# Nanobody variants against ribosomal silencing factor RsfS

The target is ribosomal silencing factor RsfS from Cyanobacteriota: MLDQTQIQYTTNSPSTVGTSPDETRPLALTIAQAAEDRKGDNIVLLRVSEVCYLADYFVIVTGFSNVQVRAISAEIADQVEEQWQRLPLRVEGQSDASWVVMDYGDVIVHILKPQEREFYNLEAFWGHAERINFSTAPRG

The starting nanobody, numbered sequentially along its chain: QLQLVESGGGLVQAGGSMRLSCAASGSISGYVMGWHRQAPGKQRELVAAINDGSTNYDDSVKGRFTISRDNTKNTVYLQMNSLKVEDTAVYYCARISLVLPGANYWGQGTQVTVSS

All structures and binding outcomes here are computed predictions, not measurements.

## V99G and P101M

In the binder's CDR3 loop, Val99 rests against target Leu54 and Trp126, and Pro101 against target Glu92 and Val101. Is this binder improved by V99G with P101M?

Result: It appears not; predicted binding worsens, and the starting design remains the current lead. No reliable pose emerges. Glycine may give up useful nonpolar contact, but the two replacements cannot be judged separately.

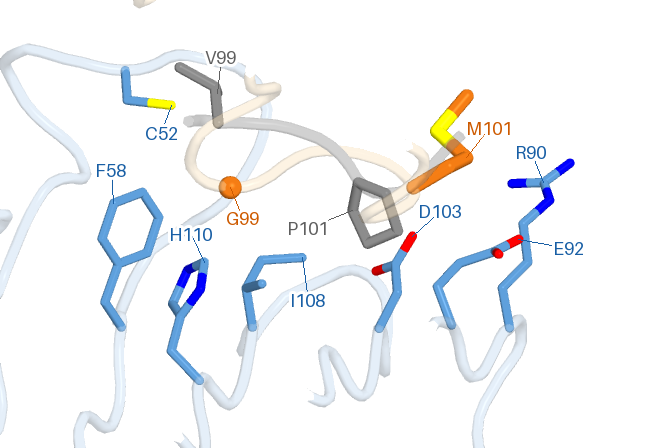
V99G and P101M near target Phe58, Glu92 and Ile108, with old side chains gray, new ones orange and target residues blue. Throughout, dashed lines are the polar contacts of just the one model drawn; the text goes by what most predictions agree on, which may be fewer bonds.

## G102S

Binder Gly102 hydrogen-bonds through its backbone to target Glu92. Is G102S worth making?

Result: Probably not; binding is predicted to fall sharply, and the binder cannot be placed with confidence. A polar side chain may fit poorly here or disturb the backbone bond.

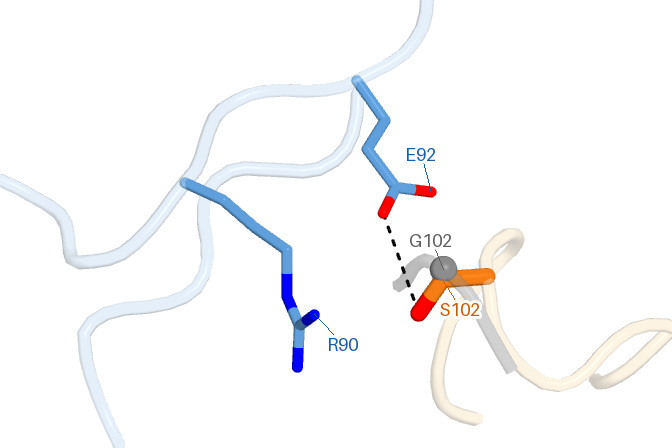
G102S beside target Arg90 and Glu92.

## S54G and L100S

Binder Ser54, in CDR2, touches target Phe119, while binder Leu100 lies against target Leu54 and Ile108. What's the likely effect of S54G with L100S?

Result: Likely a loss in binding, with no dependable pose to explain it. Both replacements shrink a contacting residue, and glycine may loosen CDR2, but this design isolates neither.

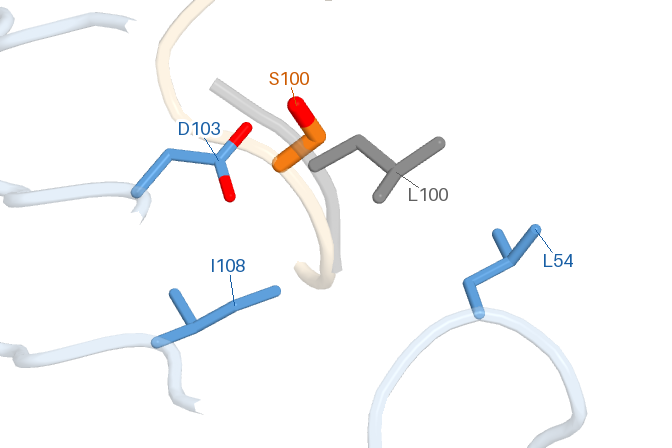
L100S laid onto the earlier design's pose, near target Leu54, Asp103 and Ile108.

## T55Y and I96F

Binder Thr55 only grazes target Phe119, and binder Ile96 sits against target Trp99. Is this binder improved by T55Y with I96F?

Result: It appears not; predicted binding is much worse, and the pose is uncertain. Both replacements put an aromatic ring where a smaller, branched side chain was, so either could crowd the interface.

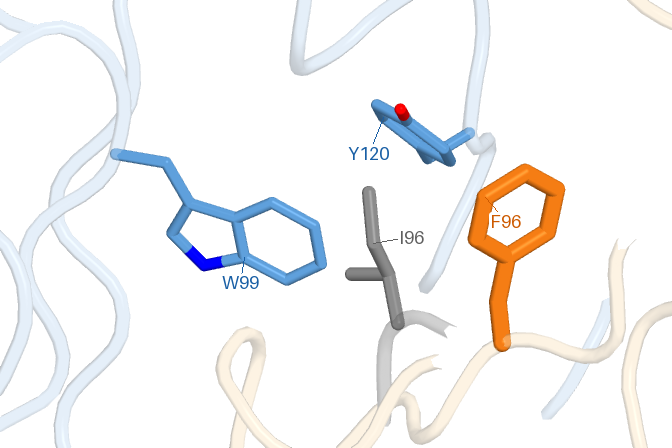
I96F beside target Trp99 and Tyr120.

## S54F and G102D

Binder Ser54 meets target Phe119, and the backbone of binder Gly102 bonds to target Glu92. Are S54F and G102D worth making together?

Result: Probably not; a steep fall in binding is predicted, without a trustworthy pose. Aspartate could be repelled by target Glu92, which is also negative, though the bulky phenylalanine may contribute.

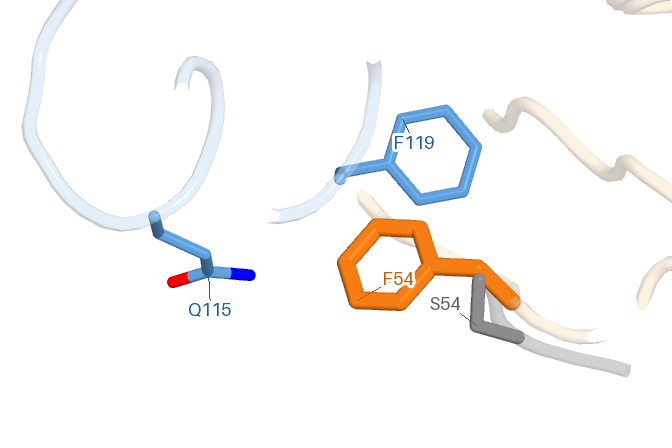
S54F laid onto the earlier design's pose, near target Gln115 and Phe119.

## L98P and A103Y

In CDR3, Leu98 nestles among target Trp99, Tyr120 and Leu122, while Ala103 has no consistent partner. What's the likely effect of L98P with A103Y?

Result: Likely a gain in binding, and this design becomes the current lead. The binder shifts, bringing Pro98 against target Phe125 and Trp126, with a backbone hydrogen bond to the latter. Binder Tyr103 just brushes target Gln4. Binder Tyr31 now reaches target Phe125 and binder Val99 reaches target Phe58, while binder Leu100 leaves target Leu54. Proline restricts the backbone and may hold CDR3 in a shape that suits these aromatic rings, although either replacement could contribute.

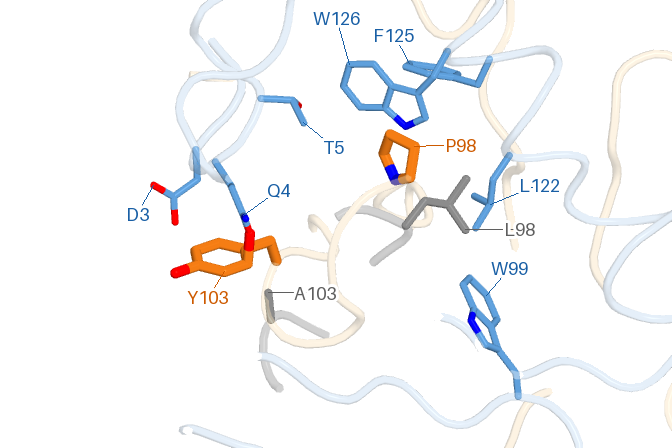
L98P and A103Y with target Gln4, Trp99, Leu122, Phe125 and Trp126.

## N56S and P98G

In the current lead, Asn56 of CDR2 touches target Phe119, and Pro98 engages target Phe125 and Trp126. Is this binder improved by N56S with P98G?

Result: It appears not; predicted binding drops heavily, and no convincing pose is found. Glycine lacks both the ring and the stiffness of proline, a plausible cause that this pair alone cannot establish.

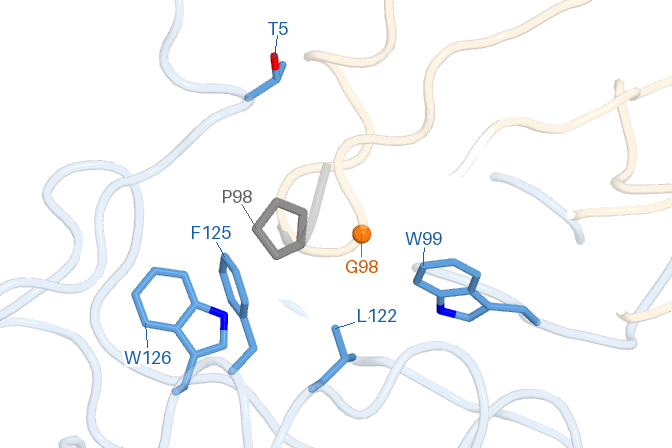
P98G near target Trp99, Leu122, Phe125 and Trp126.

## N56S and G102A

Binder Asn56 lies against target Phe119, while binder Gly102 now only skims target Arg90 and Glu92. Is N56S worth making alongside G102A?

Result: Probably, yes. A gain in binding is predicted, and both replacements enter the current lead. Ser56 keeps the contact with target Phe119, and Ala102 leans on target Arg90. Its methyl group may add contact without adding polarity, though the credit belongs to the pair. Since serine is acceptable here, P98G looks the likelier cause of the previous loss.

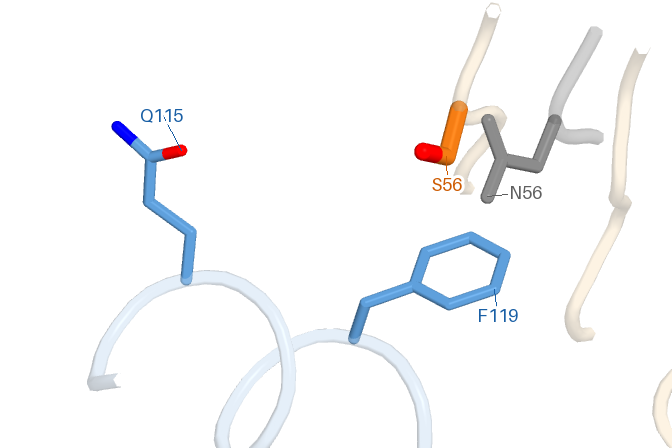
N56S beside target Gln115 and Phe119.

## P101H

Binder Pro101 sits on Glu92 and Val101, both in strands of the target. What's the likely effect of P101H?

Result: Likely a gain in binding, and His101 joins the current lead. It keeps both contacts, adds one with target Trp99 and hydrogen-bonds to that residue's backbone. Binder His101 and Ala102 also each form a backbone hydrogen bond to target Glu92. Unlike proline, histidine offers a backbone NH and a polar ring, which probably suit the hydrogen-bonding groups on these strands.

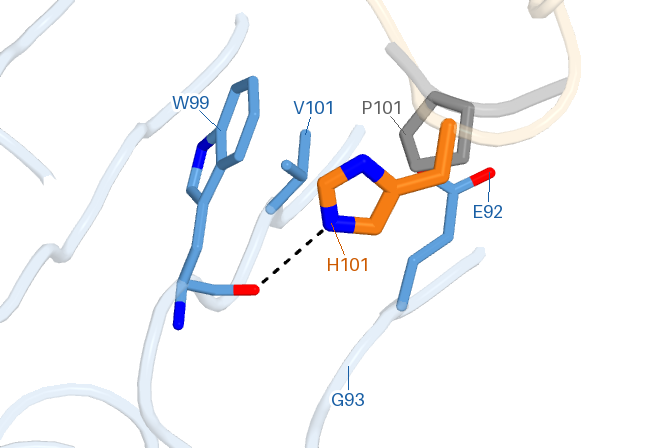
P101H among target Glu92, Gly93, Trp99 and Val101.

## Y31N and L100Q

Binder Tyr31, in CDR1, rests on target Phe125, and binder Leu100 now contacts target Glu92, Asp103 and Ile108. Is this binder improved by Y31N with L100Q?

Result: It appears not; predicted binding worsens greatly. Asn31 hardly reaches target Phe125, and Gln100 hydrogen-bonds to target Arg90. The binder moves, so that its Val32 and Asn51 lose target Phe119 while its Leu46 meets that ring instead. Losing the aromatic side chain at 31 may unsettle this region, but neither replacement is tested alone.

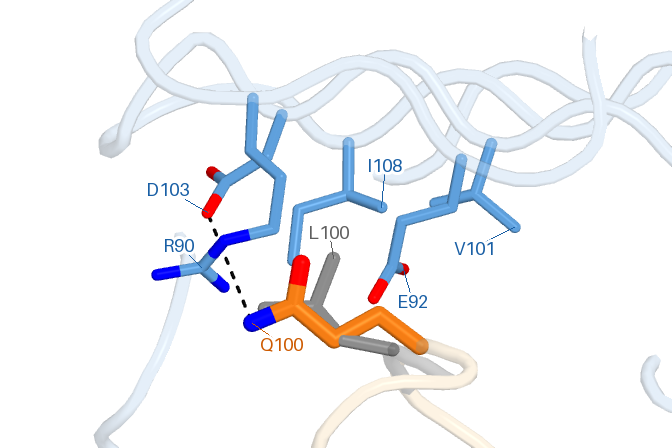
L100Q near target Arg90, Glu92, Asp103 and Ile108.

## Y31F and L100Y

Again, binder Tyr31 meets target Phe125, and binder Leu100 meets target Glu92, Asp103 and Ile108. Are Y31F and L100Y worth making?

Result: Probably not; binding is predicted to fall. Phe31 stays on target Phe125. Tyr100 keeps leucine's partners, adds target Val101 and hydrogen-bonds to target Asp103. These contacts do not explain the loss, a reminder that extra contacts need not make a better design.

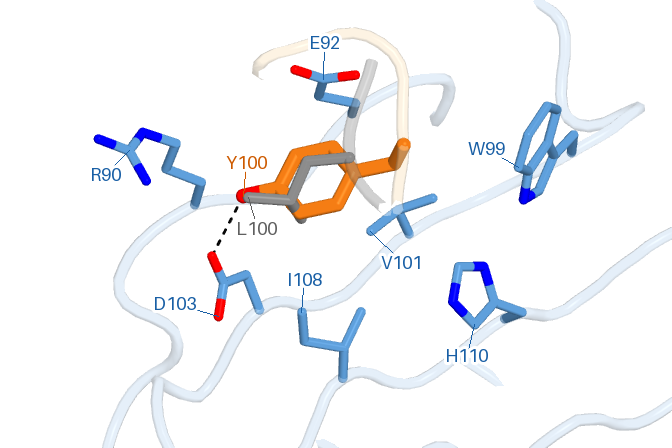
L100Y among target Glu92, Val101, Asp103 and Ile108.

## L100T

The neighbors of binder Leu100 are mixed: acidic Glu92 and Asp103 and nonpolar Ile108 on the target. What's the likely effect of L100T?

Result: Likely no real change, so the current lead keeps leucine. Thr100 touches target Val101 and Ile108, and leucine's full bulk seems unnecessary on this partly polar surface.

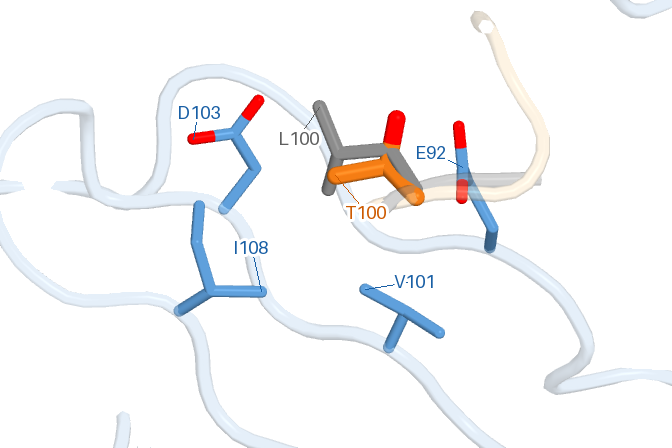
L100T with the old binder laid onto the new pose, near target Glu92, Val101, Asp103 and Ile108.

## Y103F

In the current lead, Tyr103 lies against Leu54 in a target loop. Is this binder improved by Y103F?

Result: It appears not; a large loss in binding is predicted. Phe103 still touches target Leu54, so the contacts leave the loss unexplained. Only the hydroxyl is removed, which suggests that it matters, perhaps for the shape or solvation of CDR3.

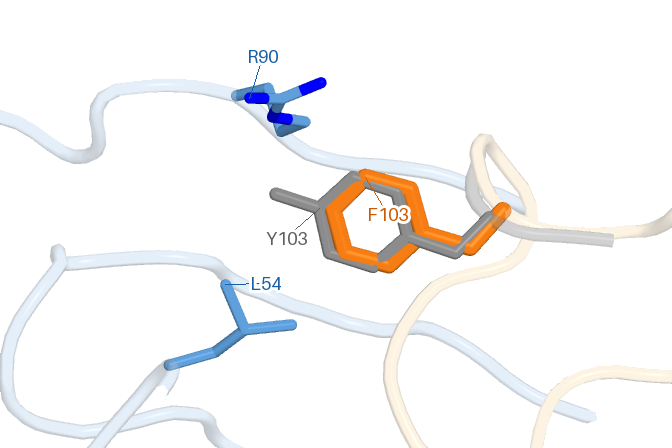
Y103F beside target Leu54 and Arg90.

## L100S

Binder Leu100 spans target Glu92, Asp103 and Ile108. Is L100S worth making on its own?

Result: Not for binding; no change is expected, and the current lead stands. Ser100 hydrogen-bonds to target Glu92, and binder Ala102 picks up contact with target Arg90, which may offset the lost packing. This hints that S54G drove the loss when paired with L100S, though that was on the starting design.

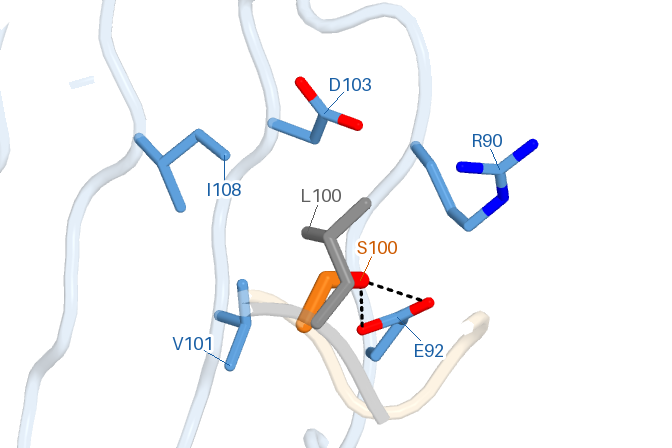
L100S near target Arg90, Glu92, Asp103 and Ile108.

## P98L and L100S

Binder Pro98 rests on target Phe125 and Trp126, and binder Leu100 on target Glu92, Asp103 and Ile108. What's the likely effect of P98L with L100S?

Result: Likely a loss in binding. In an altered pose, Leu98 contacts target Tyr120, Leu122 and Phe125 and keeps the backbone bond to Trp126, while Ser100 makes only faint contact. Binder Gln43 gains a hydrogen bond to target Ser95, but binder Tyr31 loses target Phe125. Because L100S alone is neutral, removing the proline is the probable cause.

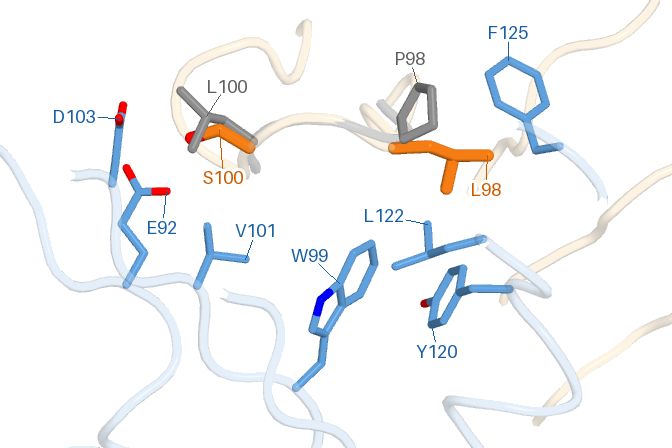
P98L and L100S with target Glu92, Tyr120, Leu122 and Phe125.

## N51V

Binder Asn51, in CDR2, lies against target Phe119 and hydrogen-bonds to its backbone. Is this binder improved by N51V?

Result: It appears not; predicted binding is far weaker. Val51 has no lasting target contact, the pose changes, and binder Val32 also leaves target Phe119. Valine's side chain cannot hydrogen-bond, so the asparagine amide probably anchors this part of the binder.

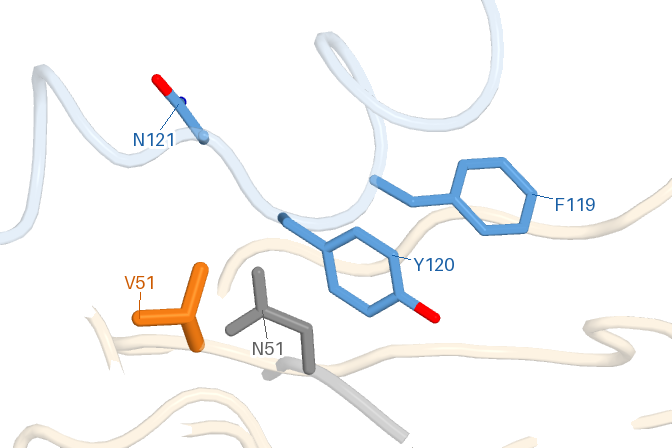
N51V beside target Phe119, Tyr120 and Asn121.

## V99L

Binder Val99 fits among target Leu54, Phe58 and Trp126, with a backbone hydrogen bond to target His110. Is V99L worth making?

Result: Probably not; binding is predicted to fall. Leu99 keeps target Leu54 and Phe58 and reaches Ile108, but loses Trp126 and the bond to His110. The longer side chain may push the backbone out of position, so shape seems to matter as well as nonpolar character.

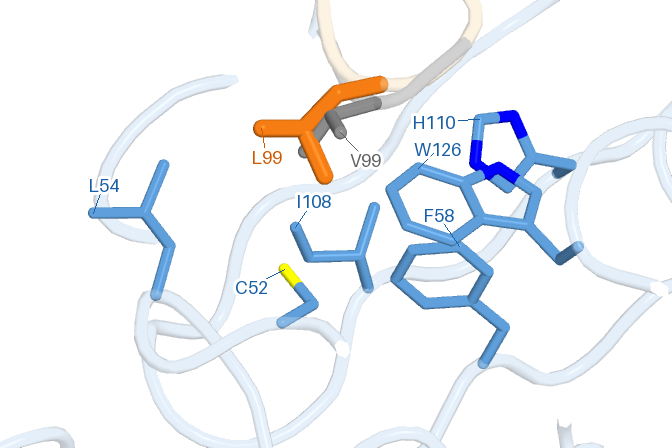
V99L among target Leu54, Phe58, Ile108, His110 and Trp126.

## H101F

Binder His101 contacts target Glu92, Trp99 and Val101, bonding to Glu92 through its backbone and to the Trp99 backbone through its ring. What's the likely effect of H101F?

Result: Likely a large loss in binding. Phe101 preserves the packing and the bond to target Glu92, but not the bond to target Trp99. A ring alone seems insufficient, and histidine's hydrogen-bonding nitrogen probably makes the difference.

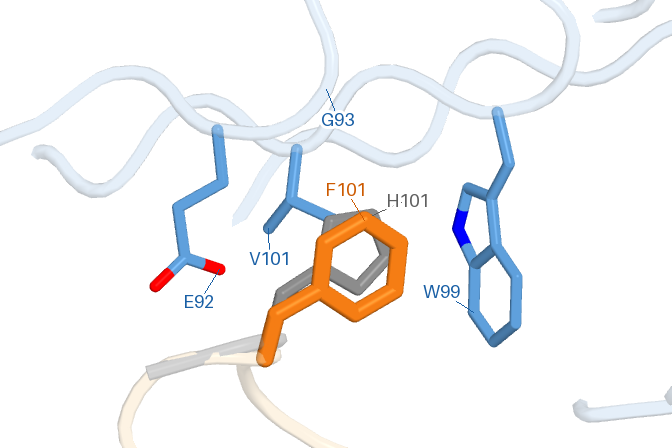
H101F with the old binder laid onto the new pose, near target Glu92, Gly93, Trp99 and Val101.

## What RsfS wants from a binder

The highest-ranked design carries N56S, L98P, P101H, G102A and A103Y. It is predicted to bind far better than the starting design, and its interface is modelled with confidence.

Its sequence is: QLQLVESGGGLVQAGGSMRLSCAASGSISGYVMGWHRQAPGKQRELVAAINDGSTSYDDSVKGRFTISRDNTKNTVYLQMNSLKVEDTAVYYCARISPVLHAYNYWGQGTQVTVSS

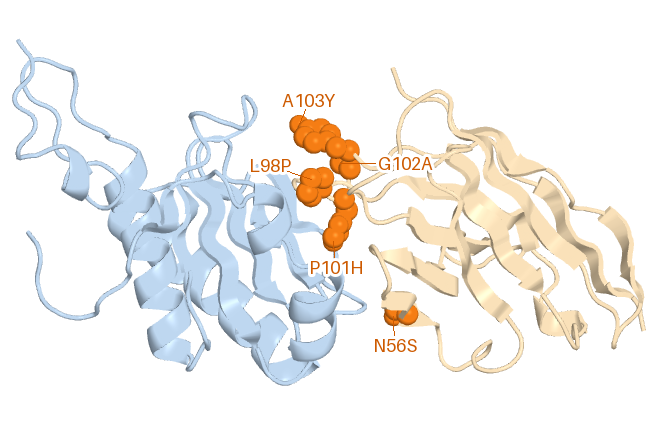
The whole final complex, with the target pale blue, the binder pale orange and side chains that differ from the start as orange spheres.

The predictions favor a binder that engages both the aromatic residues on the target's helices and the mixed polar and nonpolar surface of its strands. Binder Val32, Ala49, Asn51, Ser54 and Ser56 gather around target Phe119, with the Asn51 amide apparently serving as an anchor. Binder Tyr31 and a rigid Pro98 cover target Phe125, and binder Ile96 lies against target Trp99 and Tyr120.

Further along CDR3, they favor a compact valine at 99 against target Leu54, Phe58 and Trp126, and a histidine at 101 that can bond to the backbone of target Trp99. A small alanine suits binder position 102, and tyrosine is strongly preferred to phenylalanine at 103. Position 100 is more forgiving, accepting leucine, threonine or serine about equally.

The predictions argue against removing the polar groups at binder positions 51, 101 and 103, lengthening Val99, or, at least in the starting design, placing serine at 102. Glycine at 54, 98 or 99, aspartate at 102, replacements of Tyr31 and aromatic rings at 54, 55, 96 or 100 also appear in poorer designs, but only in pairs, so those warnings are less certain.